# Side-chain replacements in a nanobody designed against a Schaalia chemotaxis protein

## The starting design

The target was a methyl-accepting chemotaxis protein from Schaalia, possibly a single domain of it, and the binder was a nanobody (VHH).

Target sequence: MTDLIINGAALSRARNELSVSAEDLCALQVPDLGEMVLAAAPGSGMEVNYARVRDALMELTREAAARLVETADAIAAFESDMETTDAQIEGHGRGLLQSIGGER

Starting design: QVQLQESGGGLVQAGGSLRLSCAASGSVSRILSMGWYRQAPGKQRELVAHSTKSGREEYADSVKGRFTISRDNAKNTVYLQMNSLKPEDTAVYYCNANVLDSRGEVEQYWGQGTQVTVSS

The two are predicted to dock like this:
């Protein structure tokens, strides 16, 4: 079995960057493509199609944000598991040393 | 199911100030961002100011230096301090929130809007 060395600071940075990116995506605005087409090509009728494109892009942006948060949450859960494991290992080692220590 | 309640709009003379408030209630456990948008008659709704949970702030160029967004995360409330108001700031101001729901999807919520009118 190959153990990976996990850099906790790098995990925390990745989690934070994913969360910040998700938040920034929620604020992102796509220009009104339909209004731009109407100004550039009046009478074309294409403004409706480009308005639909804008709406689709805005929806995809929120979907992407959700996936980034989902990934950040998975990293947070992994970080929590590592913290619990480290505490259990440290507690077992201390308990063992105390039980076999010269005091008693 | 998030409800957004705006307050603070009204009529003010050019050069004056207003402070808008928006309180979120309901399923508000994971608000990712809150902000203010505005829409003048016949125009597209536009971003005014936005604040993320992590504290990043974004402003439209037309309001930088005059407007300040702030959040009280404990109250799930966002504020917009509007100073040095101009007639072109006249619009309906809408509160916006992006919230992670229990299914893990981001849902966008809007308030009903509050009218800000700046007279010359």
């Amino acid at each position: 079995m190959t153990d990976l060395i996990i850099n906790g600071a790098a995990l925390s940075r990745a989690r934070n960057e994913l969360s910040v990116s998700a938040e920034d995506l929620c604020a992102l605005q796509v220009p009104d493509l339909g209004e731009m087409v109407l100004a550039a090509a009046p009478g074309s009728g294409m403004e409706v199609n480009y308005a639909r494109v804008r709406d689709a892009l805005m929806e995809l942006t929120r979907e992407a944000a959700a996936r980034l948060v989902e990934t950040a949450d998975a990293i947070a859960a992994f970080e929590s598991d590592m913290e619990t494991t480290d505490a259990q290992i440290e507690g077992h080692g201390r308990g063992l040393l105390q039980s076999i220590g010269g005091e008693r | 199911q998030v409800q957004l309640q705006e307050s603070g709009g009204g009529l003010v003379q050019a050069g004056g100030s207003l402070r808008l408030s928006c309180a979120a209630s309901g399923s508000v456990s994971r608000i990712l961002s809150m902000g203010w948008y505005r829409q003048a008659p016949g125009k597209q709704r536009e971003l005014v100011a936005h604040s993320t949970k992590s504290g990043r702030e974004e402003y439209a160029d037309s309001v930088k230096g005059r407007f300040t967004i702030s959040r009280d995360n404990a109250k799930n409330t966002v504020y917009l301090q509007m100073n040095s108001l101009k007639p072109e700031d006249t619009a309906v101001y809408y509160c916006n929130a992006n919230v992670l729901d229990s299914r893990g999807e981001v849902e966008q919520y809007w308030g009903q809007g509050t009218q800000v009118t700046v007279s010359s």

The nanobody, numbered sequentially rather than by an antibody scheme, sat on a largely helical surface. CDR2 faced target E23, D24 and A27, and framework Y37 hydrogen-bonded to Q29 in a target loop. CDR1 reached target V69 and D73, while CDR3 covered target C26, A65, A66, R67 and V69.

All structures and outcomes here were computed, not measured, and real binding may differ. Each variant was compared with the parent sequence, meaning the best design up to that point.

## S33G+L100P

In the binder, S33 of CDR1 grazed target C26, and L100 of CDR3 packed against target V69. The double variant was predicted to be far worse than the parent sequence, and no reliable pose emerged. Glycine removes a side chain and proline constrains the backbone, so either could have disturbed its loop.

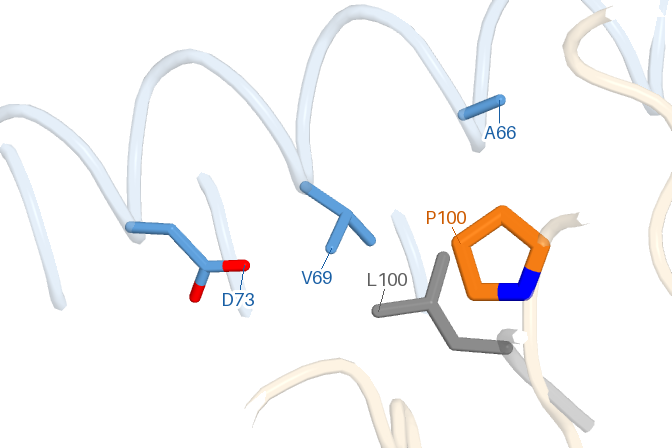
The L100P site near target A66, V69 and D73, with the old side chain gray, the new one orange and target residues blue. Throughout, dashed lines are the polar contacts of just the one model drawn; a bond that most other predictions lack is treated as absent in the text.

## V106Y

V106 of CDR3 rested on target A65 and A66. With tyrosine there, predicted affinity declined sharply, and the nanobody could not be placed with confidence. Valine fits closely against a helix face of alanines, where an aromatic ring may have been too bulky.

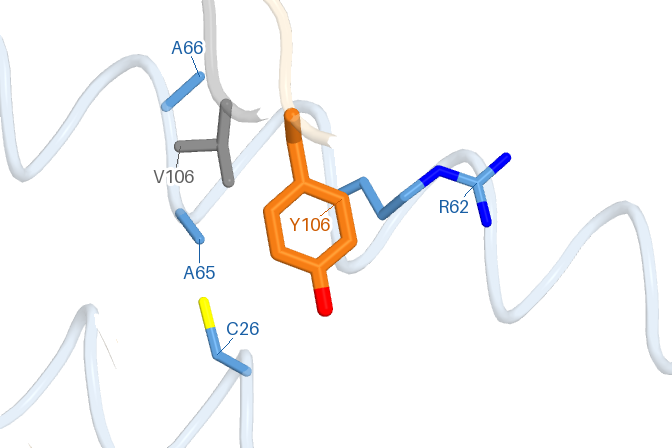
V106Y beside target C26, R62, A65 and A66.

## R30K

R30 of CDR1 formed a salt bridge with target D73. The modelled interface of R30K was worse than that of the parent sequence, and its pose was uncertain. Since lysine is also positive, the position probably depended on arginine's longer reach or its flat guanidinium group, which can pair with both oxygens of a carboxylate.

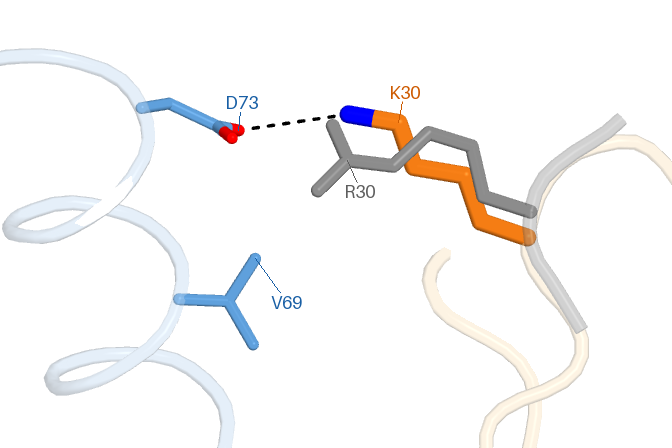
R30K with target V69 and D73.

## S33G+Q108H

Both original residues lay at the margin of contact, S33 with target C26 and Q108 of CDR3 with target R62. Predicted recognition of the target was much poorer in this variant, which had no dependable pose. S33G had now appeared in two large losses, casting suspicion on glycine, although it was never tested alone.

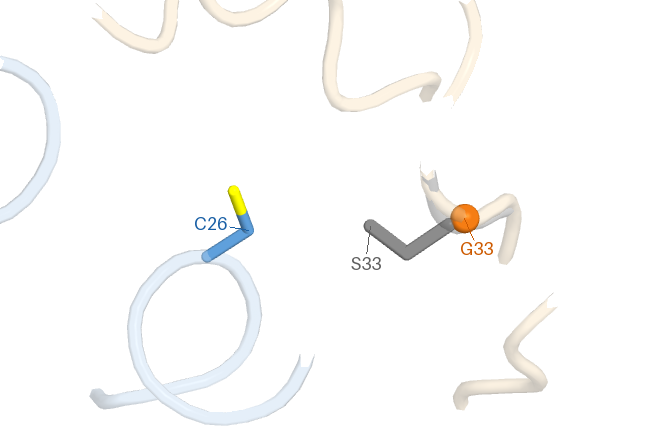
S33G near target C26, with the variant laid onto the parent's pose.

## S54D

S54 of CDR2 hydrogen-bonded to target E23 through both backbone and side chain. S54D seemed to diminish predicted affinity greatly, leaving no trustworthy binding geometry. Aspartate puts a negative charge beside the target's glutamate, making repulsion the likely cause.

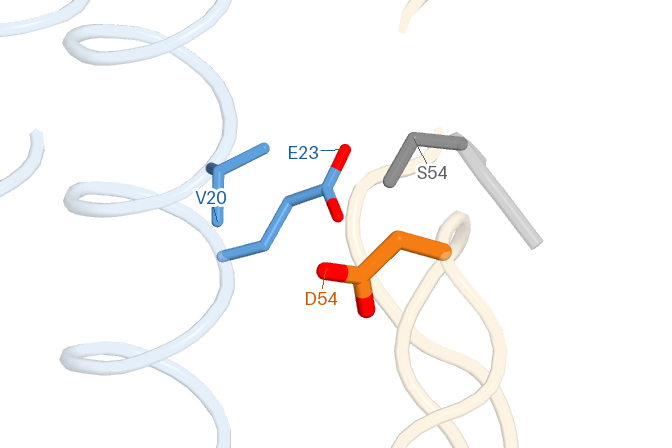
S54D next to target V20 and E23.

## L100Y+Q108E

L100 packed against target V69, and Q108 only brushed target R62. This variant was predicted to be better and became the new parent sequence. Y100 covered target A66 as well as V69, while E108 lay against target R62 and formed a salt bridge with it. Broader nonpolar coverage and a complementary charge could both have helped, but this comparison could not apportion the gain.

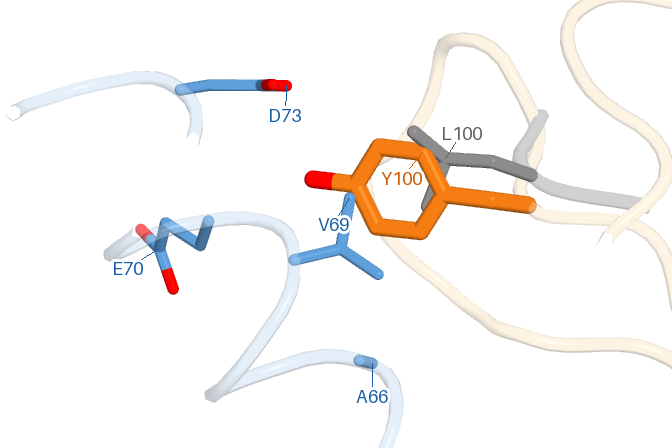
L100Y among target A66, V69, E70 and D73.

## K53R

K53 of CDR2 lay against target E23. For K53R, the expected affinity held steady, and the parent sequence was kept. Arginine packed against the same glutamate, so the two long, basic side chains appeared interchangeable here.

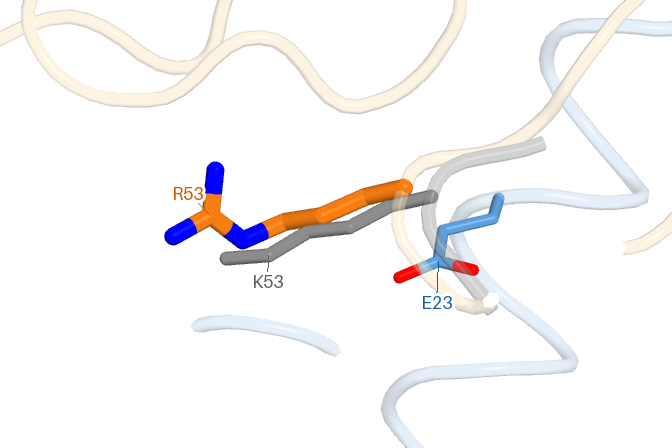
K53R alongside target E23.

## K53H

The same lysine, packed against target E23, was next replaced with histidine. The modelled interface was about as good as that of the parent sequence, which remained in place. H53 made only slight contact with target E23, while framework L47 gained packing on target Q29. Close contact from position 53 was apparently dispensable, unless the new packing compensated.

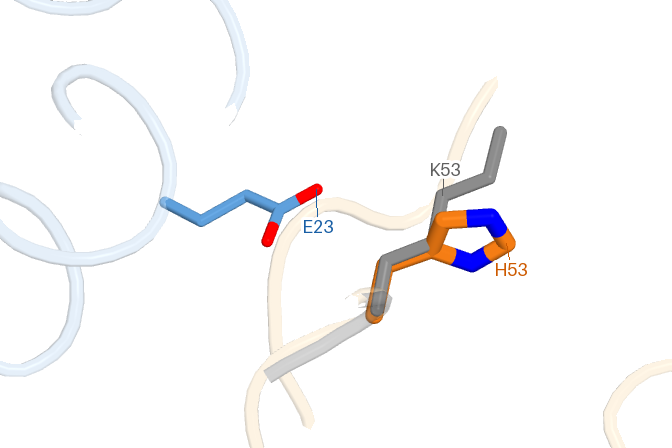
K53H alongside target E23.

## S54D on the L100Y+Q108E background

S54 still made its backbone and side-chain hydrogen bonds to target E23 when aspartate was tried again. Predicted recognition was much poorer than in the parent sequence, with no credible pose. The improved CDR3 evidently could not offset what was probably the same charge conflict.

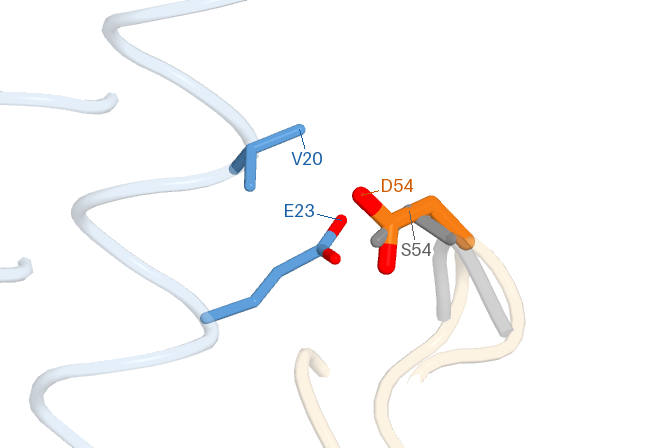
S54D near target V20 and E23, with the variant superimposed on the parent's pose.

## R30H+L32R

In CDR1, R30 paired with target D73, and L32 now packed against both target C26 and V69. R30H+L32R seemed to weaken predicted affinity severely, and the placement was unreliable. Histidine is shorter than arginine and mostly neutral, while arginine at position 32 brings a charge to a nonpolar contact. Either could account for the loss.

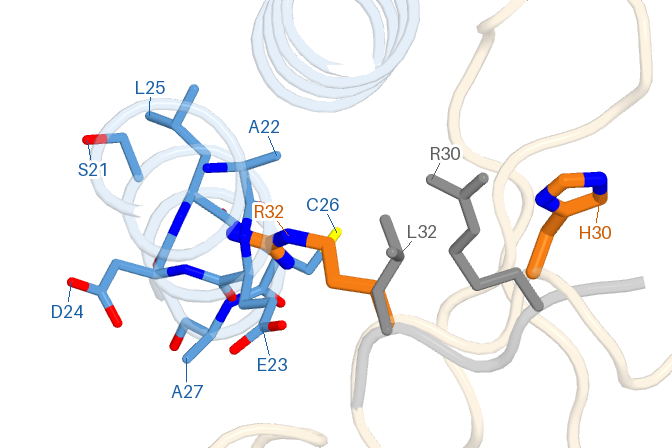
R30H+L32R laid onto the parent's pose, with target residues S21 to A27.

## G104A+E105N

G104 of CDR3 made a backbone hydrogen bond to target R67. Its neighbour E105, salt-bridged to that arginine in the starting design, by now only skimmed target A66 and R67. The variant was predicted to be roughly equivalent to the parent sequence and was not adopted. A104 kept the backbone bond, and N105 lightly touched target A66. The loop seemed to need neither glycine nor an acidic side chain here.

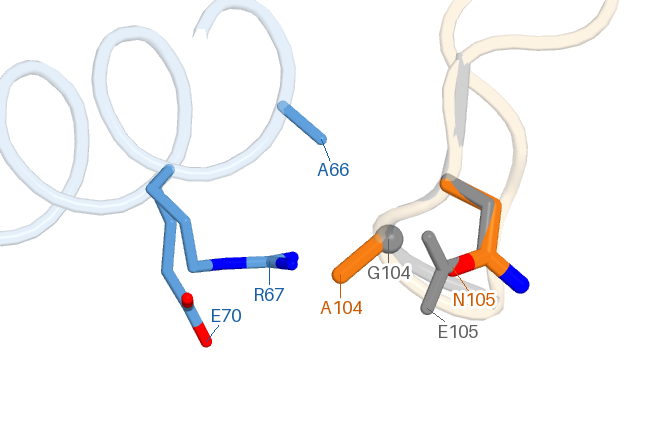
G104A+E105N facing target A66, R67 and E70.

## Y100I+E105V

Y100 covered target A66 and V69, whereas E105 had only glancing contact with target A66 and R67. Predicted affinity declined for this pair, so the parent sequence stood. I100 reached only target V69, and V105 had no consistent contact. Lost coverage of target A66 was a plausible cause, although an effect of valine on the loop could not be excluded.

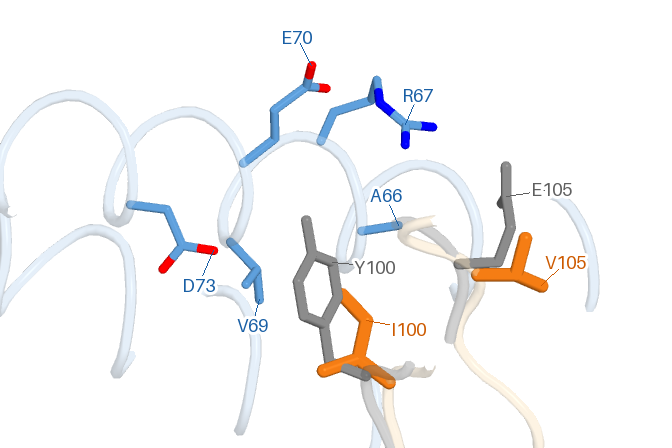
Y100I+E105V with target A66, R67, V69, E70 and D73.

## S33V

S33 made only marginal contact with target C26. The modelled interface of S33V was better, and this variant became the parent sequence. V33 packed against both target C26 and A27. Elsewhere, binder L47 gained packing on target Q29, while Y37 lost its packing there and L32 lost its packing on target C26. Valine probably filled a small nonpolar space that serine had left open, a reading consistent with the poor results of both variants containing S33G.

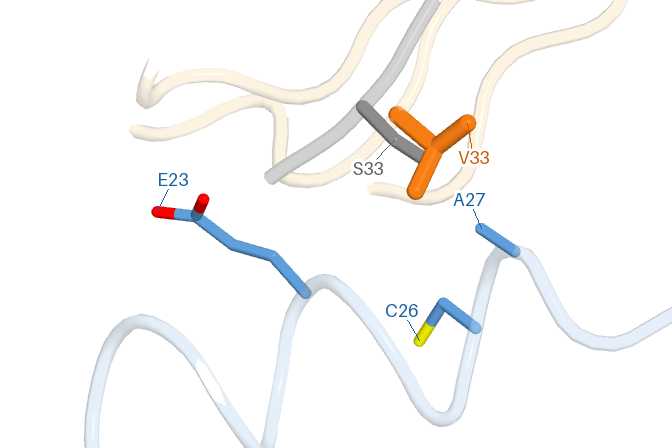
S33V beside target E23, C26 and A27.

## N98G

N98 of CDR3 packed against target C26. In the glycine variant, predicted recognition was about equal to that of the parent sequence, which was retained. G98 scarcely reached target C26, but binder L32 regained contact with it, perhaps compensating. Binder L47 lost its packing on target Q29, and E108 lost both its packing and its salt bridge with target R62. The contacts did not explain why these losses cost so little.

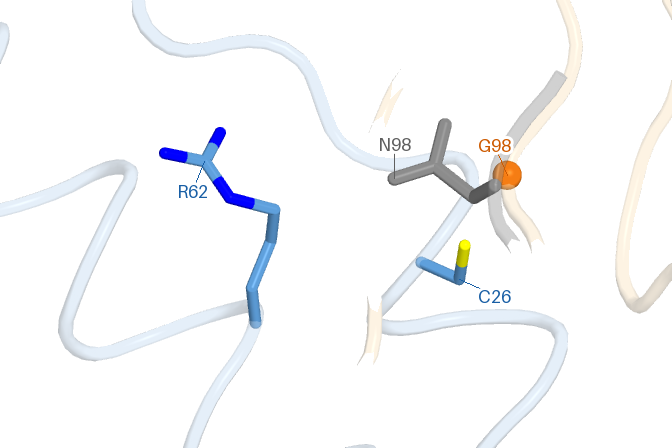
N98G with target C26 and R62.

## R56K+E105L

R56 of CDR2 formed a salt bridge with target D24, and E105 grazed target A66 and R67. R56K+E105L seemed to leave predicted affinity intact and was not carried forward. K56 preserved the salt bridge, and L105 just touched target A66. Unlike position 30, position 56 appeared to be served by either basic residue.

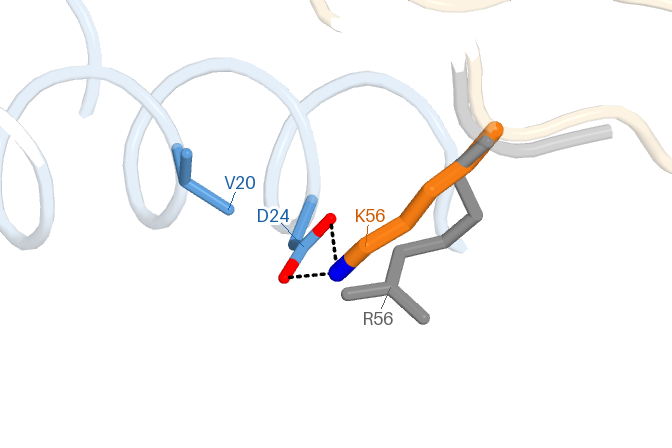
R56K near target V20 and D24.

## R56Y+V106W

R56 paired with target D24, while V106 now rested against target R62, A65 and A66. This variant was predicted to be far worse than the parent sequence and gave no convincing pose. Tyrosine cannot supply the salt bridge, and tryptophan is even larger than the tyrosine that had fared badly alone at position 106. Crowding there could have been enough, so the separate cost of R56Y remained unknown.

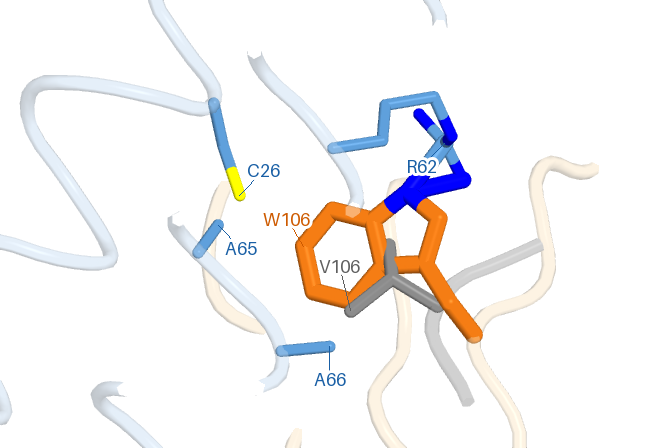
V106W beside target C26, R62, A65 and A66.

## S54G+E108L

S54 made its hydrogen bonds to target E23, and E108 packed against target R62 while forming a salt bridge with it. Expected affinity held roughly steady, and the parent sequence was unchanged. G54 kept the backbone hydrogen bond, L108 still packed on target R62, and binder L32 regained contact with target C26. Neither the hydroxyl nor the salt bridge seemed essential, supporting the idea that S54D had suffered from its added charge.

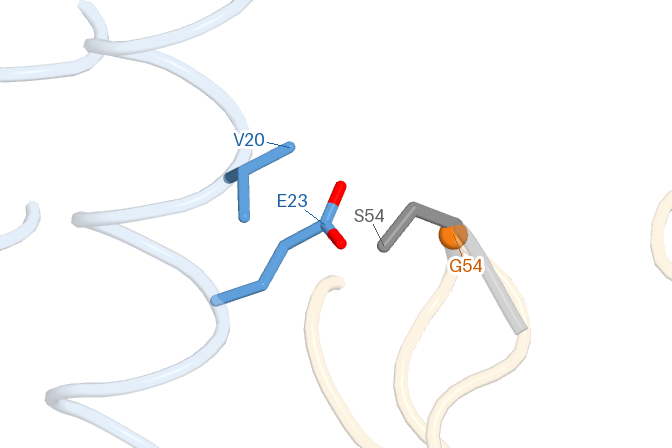
S54G next to target V20 and E23.

## The resulting design

The best design overall was S33V+L100Y+Q108E.

Final sequence: QVQLQESGGGLVQAGGSLRLSCAASGSVSRILVMGWYRQAPGKQRELVAHSTKSGREEYADSVKGRFTISRDNAKNTVYLQMNSLKPEDTAVYYCNANVYDSRGEVEEYWGQGTQVTVSS

It was predicted to be far better than the starting design, although its interface was modelled with only moderate confidence. The framework also took part, with Y37 and L47 contacting target Q29, and Q44 hydrogen-bonding to and packing against target E35.

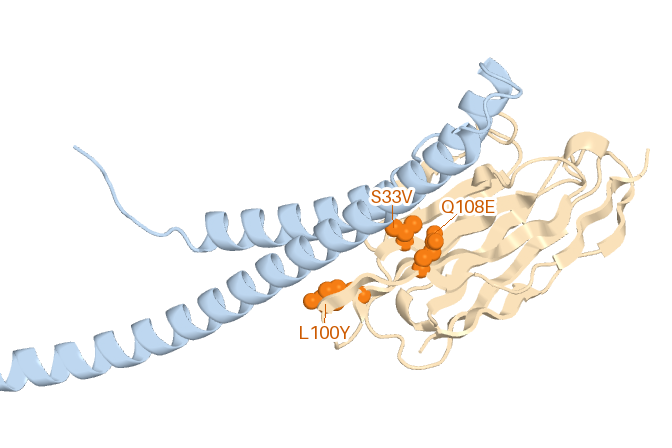
The whole final complex, with the target pale blue, the binder pale orange and the side chains that differ from the start shown as orange spheres.

## What the target wants from a binder

The predictions favored nonpolar side chains matched in size to the surface formed by target C26, A27, A65, A66 and V69. Valine at binder position 33 was the one gain traced to a single replacement. Tyrosine at 100 spanned target A66 and V69 and was favored over smaller aliphatic residues, though only in paired comparisons. Position 106 did best with compact valine, and leucine at 32 is worth retaining against target V69.

Around this patch, the predictions favored arginine specifically at binder position 30 for target D73, and arginine or lysine at 56 for target D24. Position 54 suited a small, uncharged residue that kept the backbone hydrogen bond to target E23. The backbone bond from position 104 to target R67 persisted with glycine or alanine. Binder positions 53, 98, 105 and 108 were more permissive, with either glutamate or leucine at 108 able to lie against target R62.

The predictions argued most clearly against aspartate at binder position 54, aromatic bulk at 106 and loss of arginine at 30. Glycine at 33, proline at 100, arginine at 32, tyrosine at 56 and histidine at 108 also warrant caution, although each appeared only alongside another replacement.